# Shaping a minibinder against flagellar FliJ

Our target is the flagellar protein FliJ from Thiomonas sp. X19: MKTNVSVIQKLLSQAHEAEQRQAALLAQKKEQYRHALKLLNDLQAHVIHYQQRQHAMGCSVAWGEAQAMRDFIDTLKTTASMQRTEVNRLQSMLDEQTKAWTATRQRVKALEQLVSKRRATAFATQRRREQAELDDWLLHQPSQRAA

We begin with this 69-residue minibinder: DRRRERIEDLASMIAVLLMILRILLRQKREAEEDDDDDEGDVDAVSKAIRRVLRFIAKALPELEDIIED

A model of the two together, with the target as the first chain:
């Protein structure tokens, strides 16, 4: 007959390990998302920059140079569109990973509370037993019972 | 000053092209690993890669010519 506290503590240890693993996965996904978002922002800034340069060029530049700039800007826009899709995908994965980590965190908290409750109950039971033993000892001391 | 500005401009464009190339190469690798993707996705990425490589091939000799002057 095993105590419930011992079983619950083993479950708590397993829950801590699961939470730590999910926290590491979440941190990795956050860094992937941050990096992907920075690349998208850089690409979008380059689109704006070269569009402004294209506008300035249109008054005083040969047709061949204008076409090359247009093609370069189109390549930037295409790449930015592909990167936006990747950012959206990573954002969805980050949301899922956050939910997974949150679930493991909640399980750890629940098991911690259960351990604390079981320990308090065990302590209270032991205190009652010790008081009853003391009361019994005092009641059965004939030479010291005389008031 | 005008020469230095041209060098900085061309170097910046090459840096952007290399960033784009890295993004596209990653996406090509991921598309090839997913055999369920249609050939159109891989073809579109490969076409973009060739376009970037053509830009780099034009930009590098131009940068070299400016530096030699």
């Amino acid at each position: 007959m095993k105590t419930n506290v011992s079983v619950i503590q083993k479950l708590l240890s397993q829950a801590h390990e699961a939470e730590q693993r999910q926290a590491a996965l979440l941190a990795q996904k956050k860094e992937q998302y941050r990096h992907a978002l920075k690349l998208l922002n850089d690409l979008q800034a380059h689109v704006i920059h070269y569009q402004q340069r294209q506008h300035a060029m249109g008054c005083s530049v040969a047709w061949g140079e204008a076409q090359a700039m247009r093609d370069f800007i189109d390549t930037l826009k295409t790449t930015a569109s592909m990167q936006r899709t990747e950012v959206n995908r990573l954002q969805s994965m980050l949301d899922e990973q956050t939910k997974a980590w949150t679930a493991t965190r909640q399980r750890v908290k629940a098991l911690e509370q259960l351990v604390s409750k079981r320990r308090a109950t065990a302590f209270a039971t032991q205190r009652r037993r010790e008081q009853a033993e003391l009361d019994d000892w005092l009641l059965h001391q004939p030479s010291q019972r005389a008031a | 000053d005008r020469r230095r500005e041209r060098i900085e401009d061309l170097a910046s464009m090459i840096a952007v092209l290399l960033m784009i190339l890295r993004i596209l190469l990653r996406q090509k690798r991921e598309a090839e690993e997913d055999d369920d993707d249609d050939e159109g996705d891989v073809d579109a990425v490969s076409k973009a890669i060739r376009r970037v490589l053509r830009f780099i091939a034009k930009a590098l000799p131009e940068l070299e010519d400016i530096i030699e002057d």

The site is a helical surface of FliJ. Target Leu39, Leu43, Tyr50, Met69, Phe72, Leu76 and Met82 form a hydrophobic strip, with Arg53 at one end and Glu86 and Arg89 at the other. The binder lays its first helix along the strip, while its second helix reaches target Asp71 and Thr75.

Every structure and binding effect here comes from computation, not experiment. Each step makes replacements in the reference, our best binder so far.

## 1. Lys58Glu

Our first variant, Lys58Glu, is predicted to be about neutral for binding, so the reference stays. Neither side chain at this second-helix position keeps contact with FliJ, which probably explains why reversing the charge matters so little.

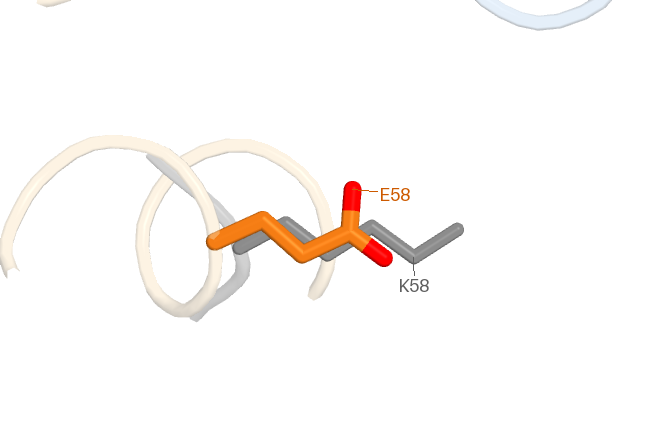
Lys58Glu appears with the old side chain gray and the new one orange; target residues, blue in other close-ups, are too distant to be drawn. Throughout, dashed lines are the polar contacts of just the one model drawn; the description keeps to bonds found in a majority of the models.

## 2. Asp9Glu/Leu17Trp/Phe55Arg

With Asp9Glu/Leu17Trp/Phe55Arg, predicted binding worsens. Glu9 preserves the salt bridge to target Arg53, and Trp17 reaches target Thr75 as well as Phe72. Arg55 forms a salt bridge with target Asp71 but gives up the old ring's contact with Phe72. That trade may hurt, though we cannot separate the three changes.

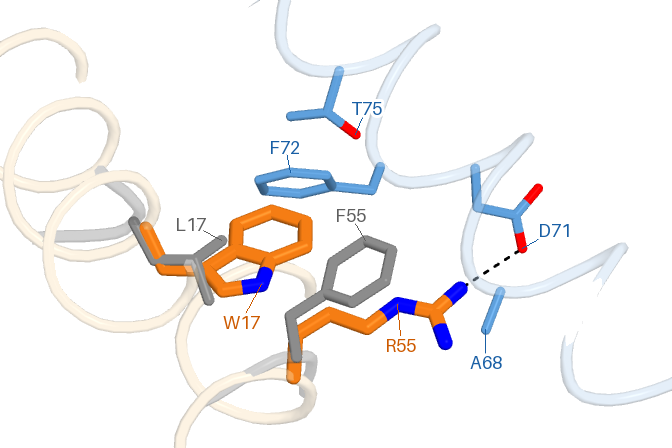
Phe55Arg and Leu17Trp are shown with target Ala68, Asp71, Phe72 and Thr75.

## 3. Asp9Asn/Val16Ala/Phe55Pro

Here's what Asp9Asn/Val16Ala/Phe55Pro does: it sharply lowers predicted affinity. No reliable bound arrangement emerges, so we can only reason from chemistry. Asparagine lacks the charge that pairs with target Arg53, alanine offers less surface to target His46 and Phe72, and proline may disrupt the binder's second helix.

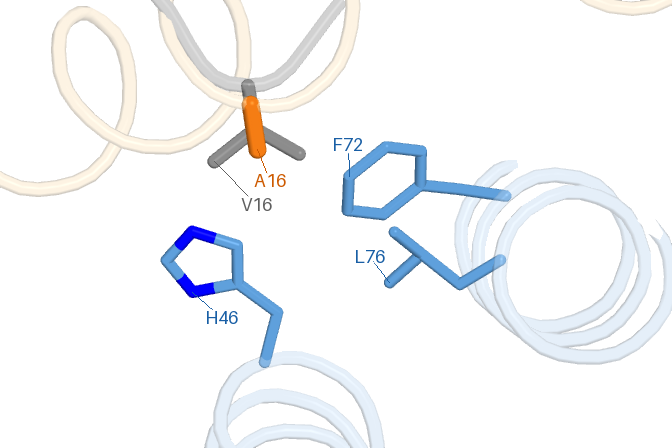
Val16Ala is shown with target His46, Phe72 and Leu76.

## 4. Val16Thr

Introduced alone, Val16Thr is a setback for modelled binding. Threonine has nearly valine's shape and still touches target His46 and Phe72. The likely cost is placing a hydroxyl where a methyl better suits the largely nonpolar surroundings.

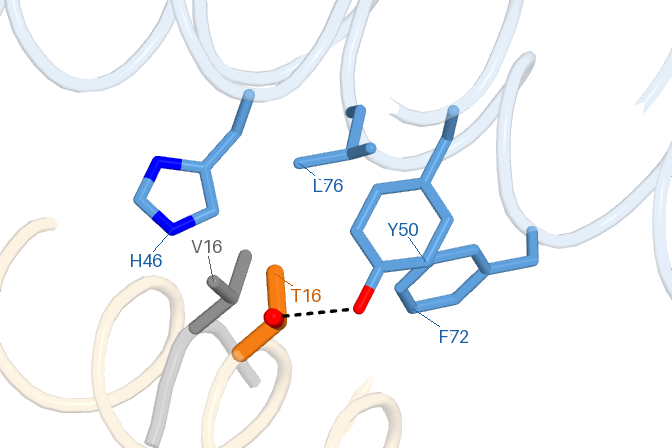
Val16Thr appears among target His46, Tyr50, Phe72 and Leu76.

## 5. Leu24Glu

With Leu24Glu included, the binder is expected to underperform the reference. Leu24 only grazes target Thr79 and Met82, whereas glutamate hydrogen-bonds to Thr79. That bond probably cannot repay the cost of pulling a charge partly out of water.

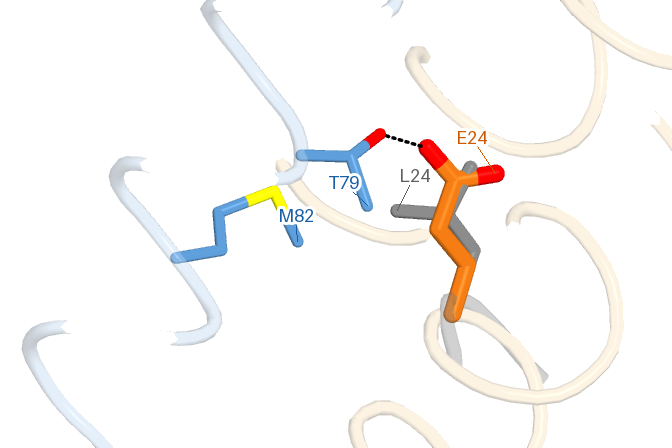
Leu24Glu is drawn beside target Thr79 and Met82.

## 6. Leu17Ile

Relative to the reference, Leu17Ile seems to disfavor the modelled complex. Both isomers touch target Phe72, but binder Arg51 loses its hydrogen bond to target Thr75, and binder Phe55 loses contact with target Asp71. Branching nearer the backbone may disturb how the second helix sits.

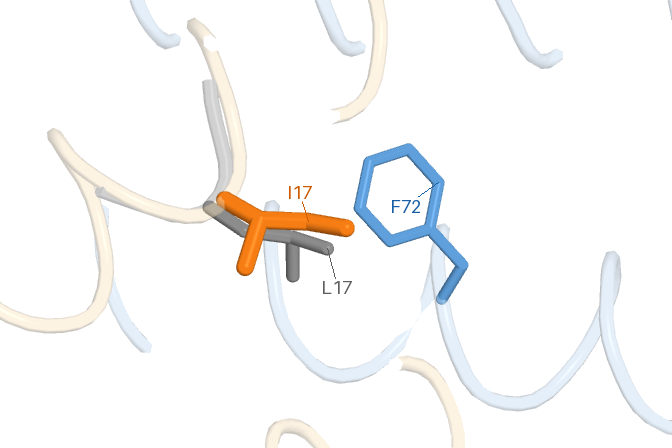
Leu17Ile is shown next to target Phe72.

## 7. Val16Phe/Glu30Ser/Arg51Phe

This variant, Val16Phe/Glu30Ser/Arg51Phe, is computed to be strongly destabilizing for binding. The binder cannot be placed with confidence, leaving us no new contacts to read. A ring may be too large for valine's spot against target His46 and Phe72, and Phe51 cannot reproduce arginine's salt bridges to target Asp71 and Asp74.

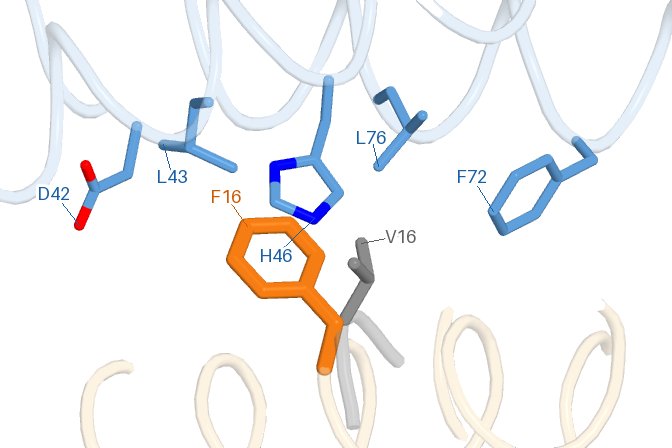
Val16Phe appears with target Asp42, Leu43, His46, Phe72 and Leu76.

## 8. Asp9Leu/Asp41Glu/Arg51Gln

With Asp9Leu/Asp41Glu/Arg51Gln, predicted binding improves, and all three enter the reference. Leu9 trades the salt bridge with target Arg53 for wider packing across target Tyr50, Arg53 and Met69. Nearby, binder Ser12 gains a hydrogen bond to target Tyr50, and binder Arg6 pairs with target Glu65.

Glu41 makes no lasting contact here, and Gln51 merely brushes target Thr75, so Arg51's salt bridges appear dispensable in this combination. Leucine's packing is a plausible source of the gain, but it is not isolated.

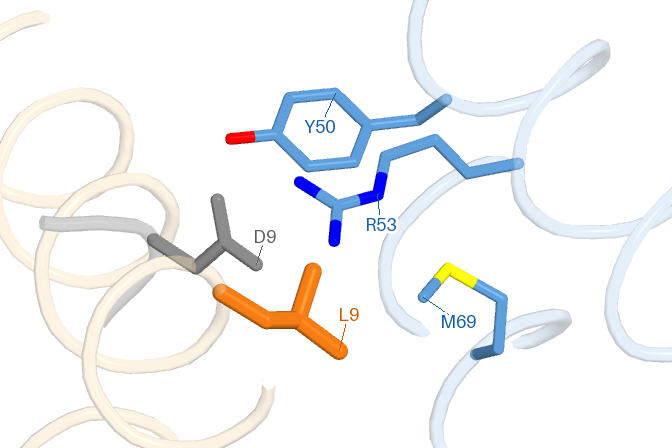
Asp9Leu is shown with target Tyr50, Arg53 and Met69.

## 9. Met13Trp/Val16Tyr/Ile20Met

What does Met13Trp/Val16Tyr/Ile20Met do? It greatly lowers predicted affinity, leaving no trustworthy bound structure. The original residues line one face of the first helix, covering target His46, Tyr50, Phe72, Leu76 and Thr79. Two large rings may simply overfill this central patch.

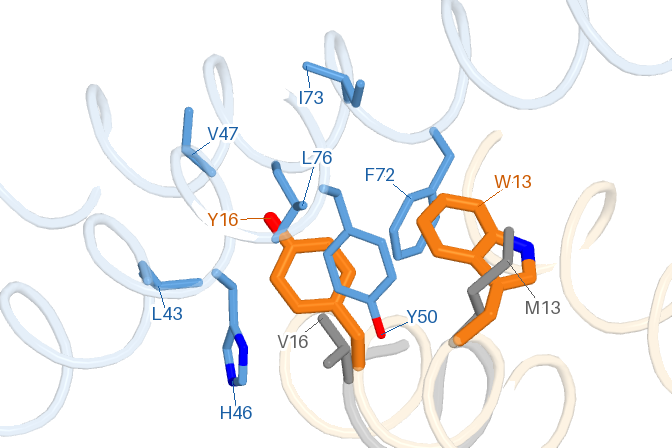
Val16Tyr and Met13Trp, laid onto the earlier design's pose, appear with target residues including His46, Tyr50, Phe72 and Leu76.

## 10. Glu30Arg

Introduced into this binder, Glu30Arg is a predicted improvement, and we carry it forward. Glu30 holds a negative charge near target Glu86; arginine turns that pairing into a salt bridge and lies against both Glu86 and target Arg89. The attraction apparently outweighs having Arg89's positive charge close by.

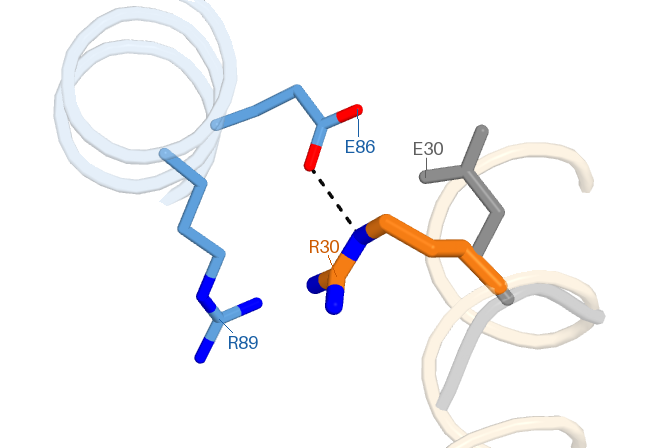
Glu30Arg is drawn with target Glu86 and Arg89.

## 11. Val52Phe

Carrying Val52Phe, the binder is expected to fall far behind the reference. On the second helix, valine scarcely reaches target Thr75, while phenylalanine rests against it. Other contacts shift: Val16 loses target Leu76, Phe55 loses target Asp71, and Met19 exchanges target His46 for Leu39. The added bulk may wedge the binder into a poorer fit.

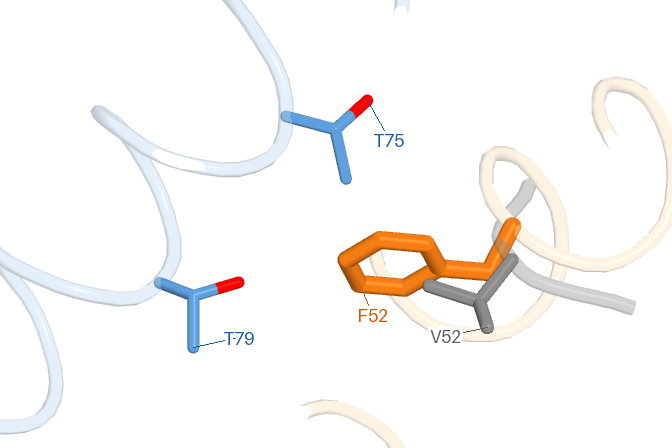
Val52Phe is shown beside target Thr75 and Thr79.

## 12. Ile20Ala/Glu33Ser/Leu60Ser

Ile20Ala/Glu33Ser/Leu60Ser seems to leave modelled complex formation about the same, so we keep the reference. Ala20 retains target Thr79 but loses Leu76, while positions 33 and 60 have no stable contact before or after. Binder Met19 picks up target Asp42, but the contacts do not clearly explain why so much trimming is tolerated.

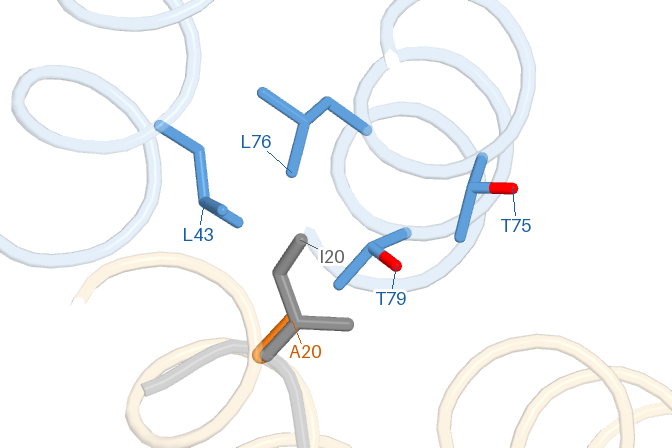
Ile20Ala appears with target Leu43, Thr75, Leu76 and Thr79.

## 13. Leu9Trp/Ser12Arg/Met19Gln

The change is Leu9Trp/Ser12Arg/Met19Gln, and the computed verdict is destabilizing for binding. Trp9 meets the same target residues as leucine, and Arg12 forfeits serine's hydrogen bonding to target Tyr50. Gln19 hydrogen-bonds to target His46 but abandons methionine's packing there and on target Leu43. A salt bridge that the current reference makes from Glu41 to target Arg89 also disappears. Any of these losses could contribute.

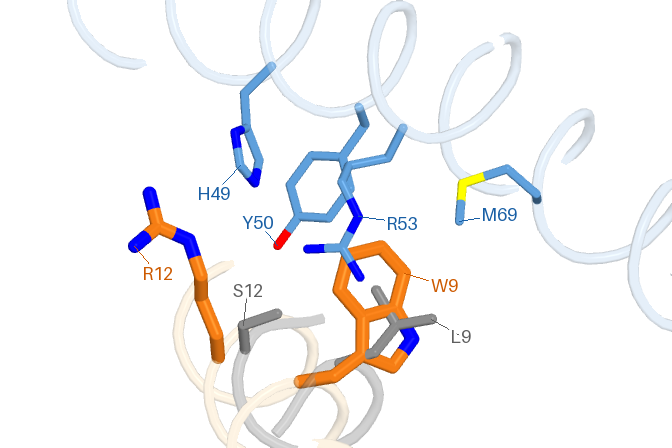
Leu9Trp and Ser12Arg are shown with target His49, Tyr50, Arg53 and Met69.

## 14. Arg6Asn/Leu17Phe/Arg26Tyr

With Arg6Asn/Leu17Phe/Arg26Tyr, predicted binding worsens greatly. Phe17 keeps target Phe72 and adds Thr75. The arginines' faint contacts with target Glu65, His35 and Leu39 go, Tyr26 only skims target Glu86, and Glu41 again loses its bridge to target Arg89. Crowding at position 17 is possible, but these contacts do not explain so large a drop.

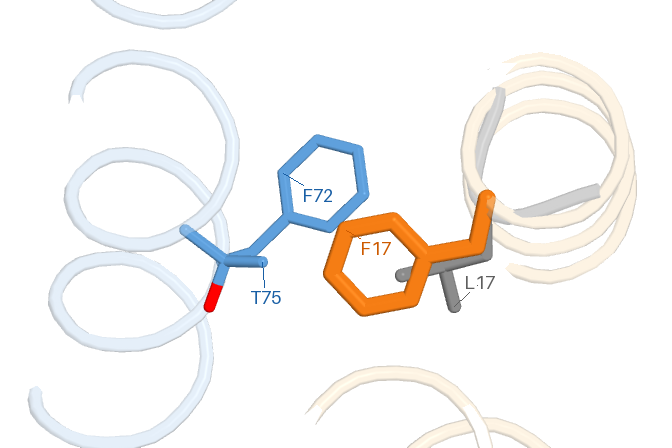
Leu17Phe is drawn beside target Phe72 and Thr75.

## 15. Arg6Lys/Leu9Tyr/Arg30Asn

Here's the effect of Arg6Lys/Leu9Tyr/Arg30Asn: predicted affinity falls steeply. Lys6 makes no lasting contact, Tyr9 keeps target Arg53 but loses Tyr50 and Met69, and Asn30 gives up the salt bridge to target Glu86. Ser12's hydrogen bond to target Tyr50 goes too. Loosening both ends of the interface together may explain the size of the loss.

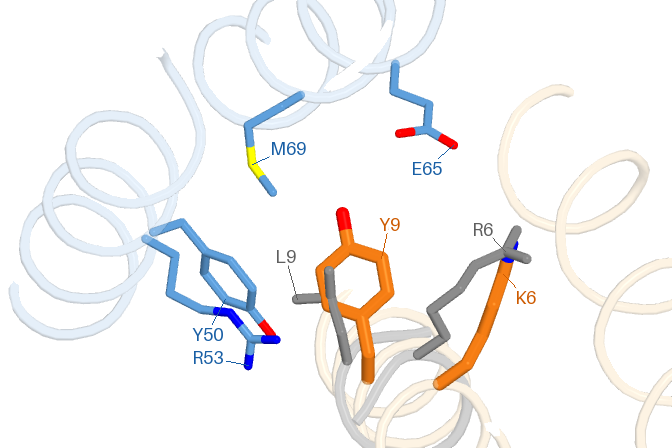
Leu9Tyr and Arg6Lys appear with target Tyr50, Arg53, Glu65 and Met69.

## 16. Leu17Met/Gln27Trp/Glu39Met

As long as it includes Leu17Met/Gln27Trp/Glu39Met, the binder is predicted to trail the reference. Met17 adds target Thr75, and position 39 stays clear of FliJ. Trp27 spreads over target Met82, Gln83 and Glu86 but sacrifices glutamine's hydrogen bond to Gln83. Binder Arg30 and Glu41 both lose interactions with target Arg89, perhaps displaced by the large ring.

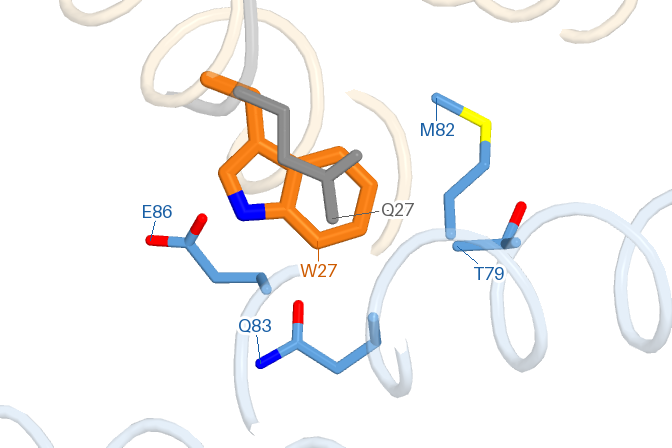
Gln27Trp is shown with target Thr79, Met82, Gln83 and Glu86.

## 17. Met19Phe/Gln27Leu/Asp37Ser

Introduced together, Met19Phe/Gln27Leu/Asp37Ser improves computed binding and gives us a new reference. Phe19 keeps target Leu43 and His46 and extends to Leu39 and Asp42. Leu27 drops the hydrogen bond to target Gln83 and lies against target Met82 and Glu86, while position 37, in the loop, remains out of contact. Broader nonpolar coverage probably helps, though no single replacement can claim the gain.

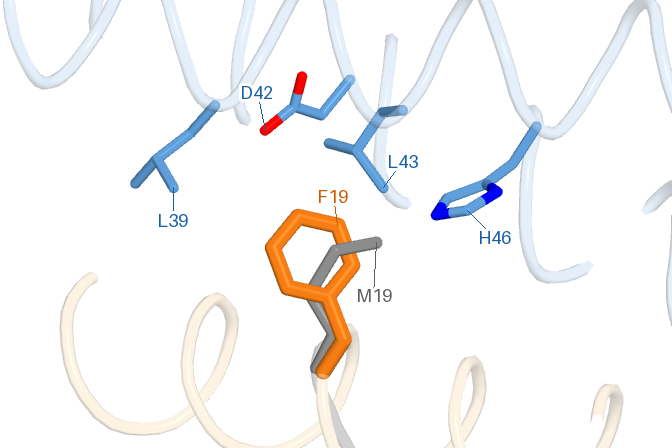
Met19Phe is drawn among target Leu39, Asp42, Leu43 and His46.

## 18. Ser12Glu

Relative to the reference, Ser12Glu seems to leave predicted complex formation essentially unaffected, and it is not kept. Glutamate still hydrogen-bonds to target Tyr50 and adds a salt bridge to target Arg53. The cost of dehydrating and ordering a longer, charged side chain may cancel that benefit.

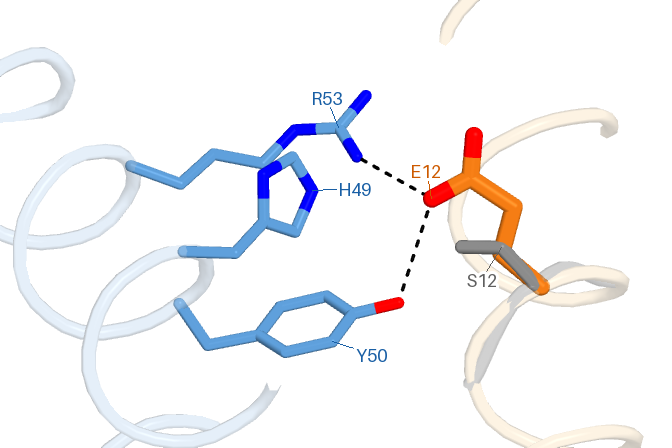
Ser12Glu appears with target His49, Tyr50 and Arg53.

## What FliJ wants from a binder

The best design comes from step 17 and carries Asp9Leu/Met19Phe/Gln27Leu/Glu30Arg/Asp37Ser/Asp41Glu/Arg51Gln. Its modelled interface is confident, and its predicted binding is far better than at the start.

Here is its sequence: DRRRERIELLASMIAVLLFILRILLRLKRRAEEDDDSDEGEVDAVSKAIRQVLRFIAKALPELEDIIED

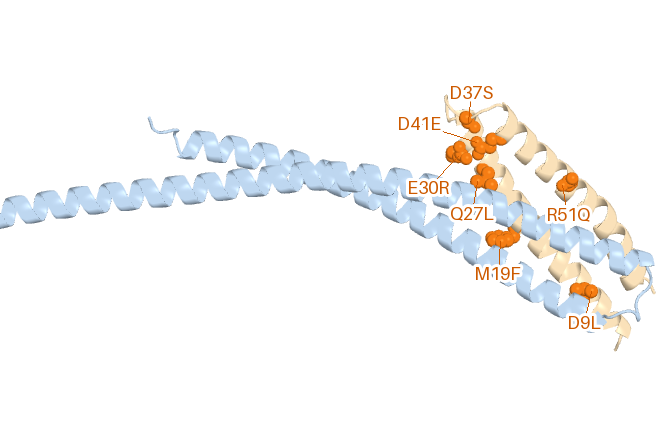
The final complex shows the target in pale blue and the binder in pale orange, with side chains that differ from the start as orange spheres.

The predictions favor a first helix with a well-fitted nonpolar face. At its center, Met13, Val16 and Leu17 gather around target Phe72, supported by Phe55 from the second helix. Valine and leucine look hard to replace at 16 and 17, where even close relatives lose ground, while position 20 appears more forgiving.

Farther out, the favored combinations put Leu9 against target Arg53 and Met69, Phe19 across target Leu39, Leu43 and His46, and Leu27 against target Met82. Position 12 accepts serine or glutamate as a hydrogen-bond partner for target Tyr50. The clearest individual gain is arginine at 30, opposite target Glu86.

The predictions argue against a negative charge at binder position 24 or 30, a bulky ring at 52 and, on evidence from combined replacements only, aromatics at 9, 16 or 17. They favor matching size and chemistry to the site over simply adding contacts.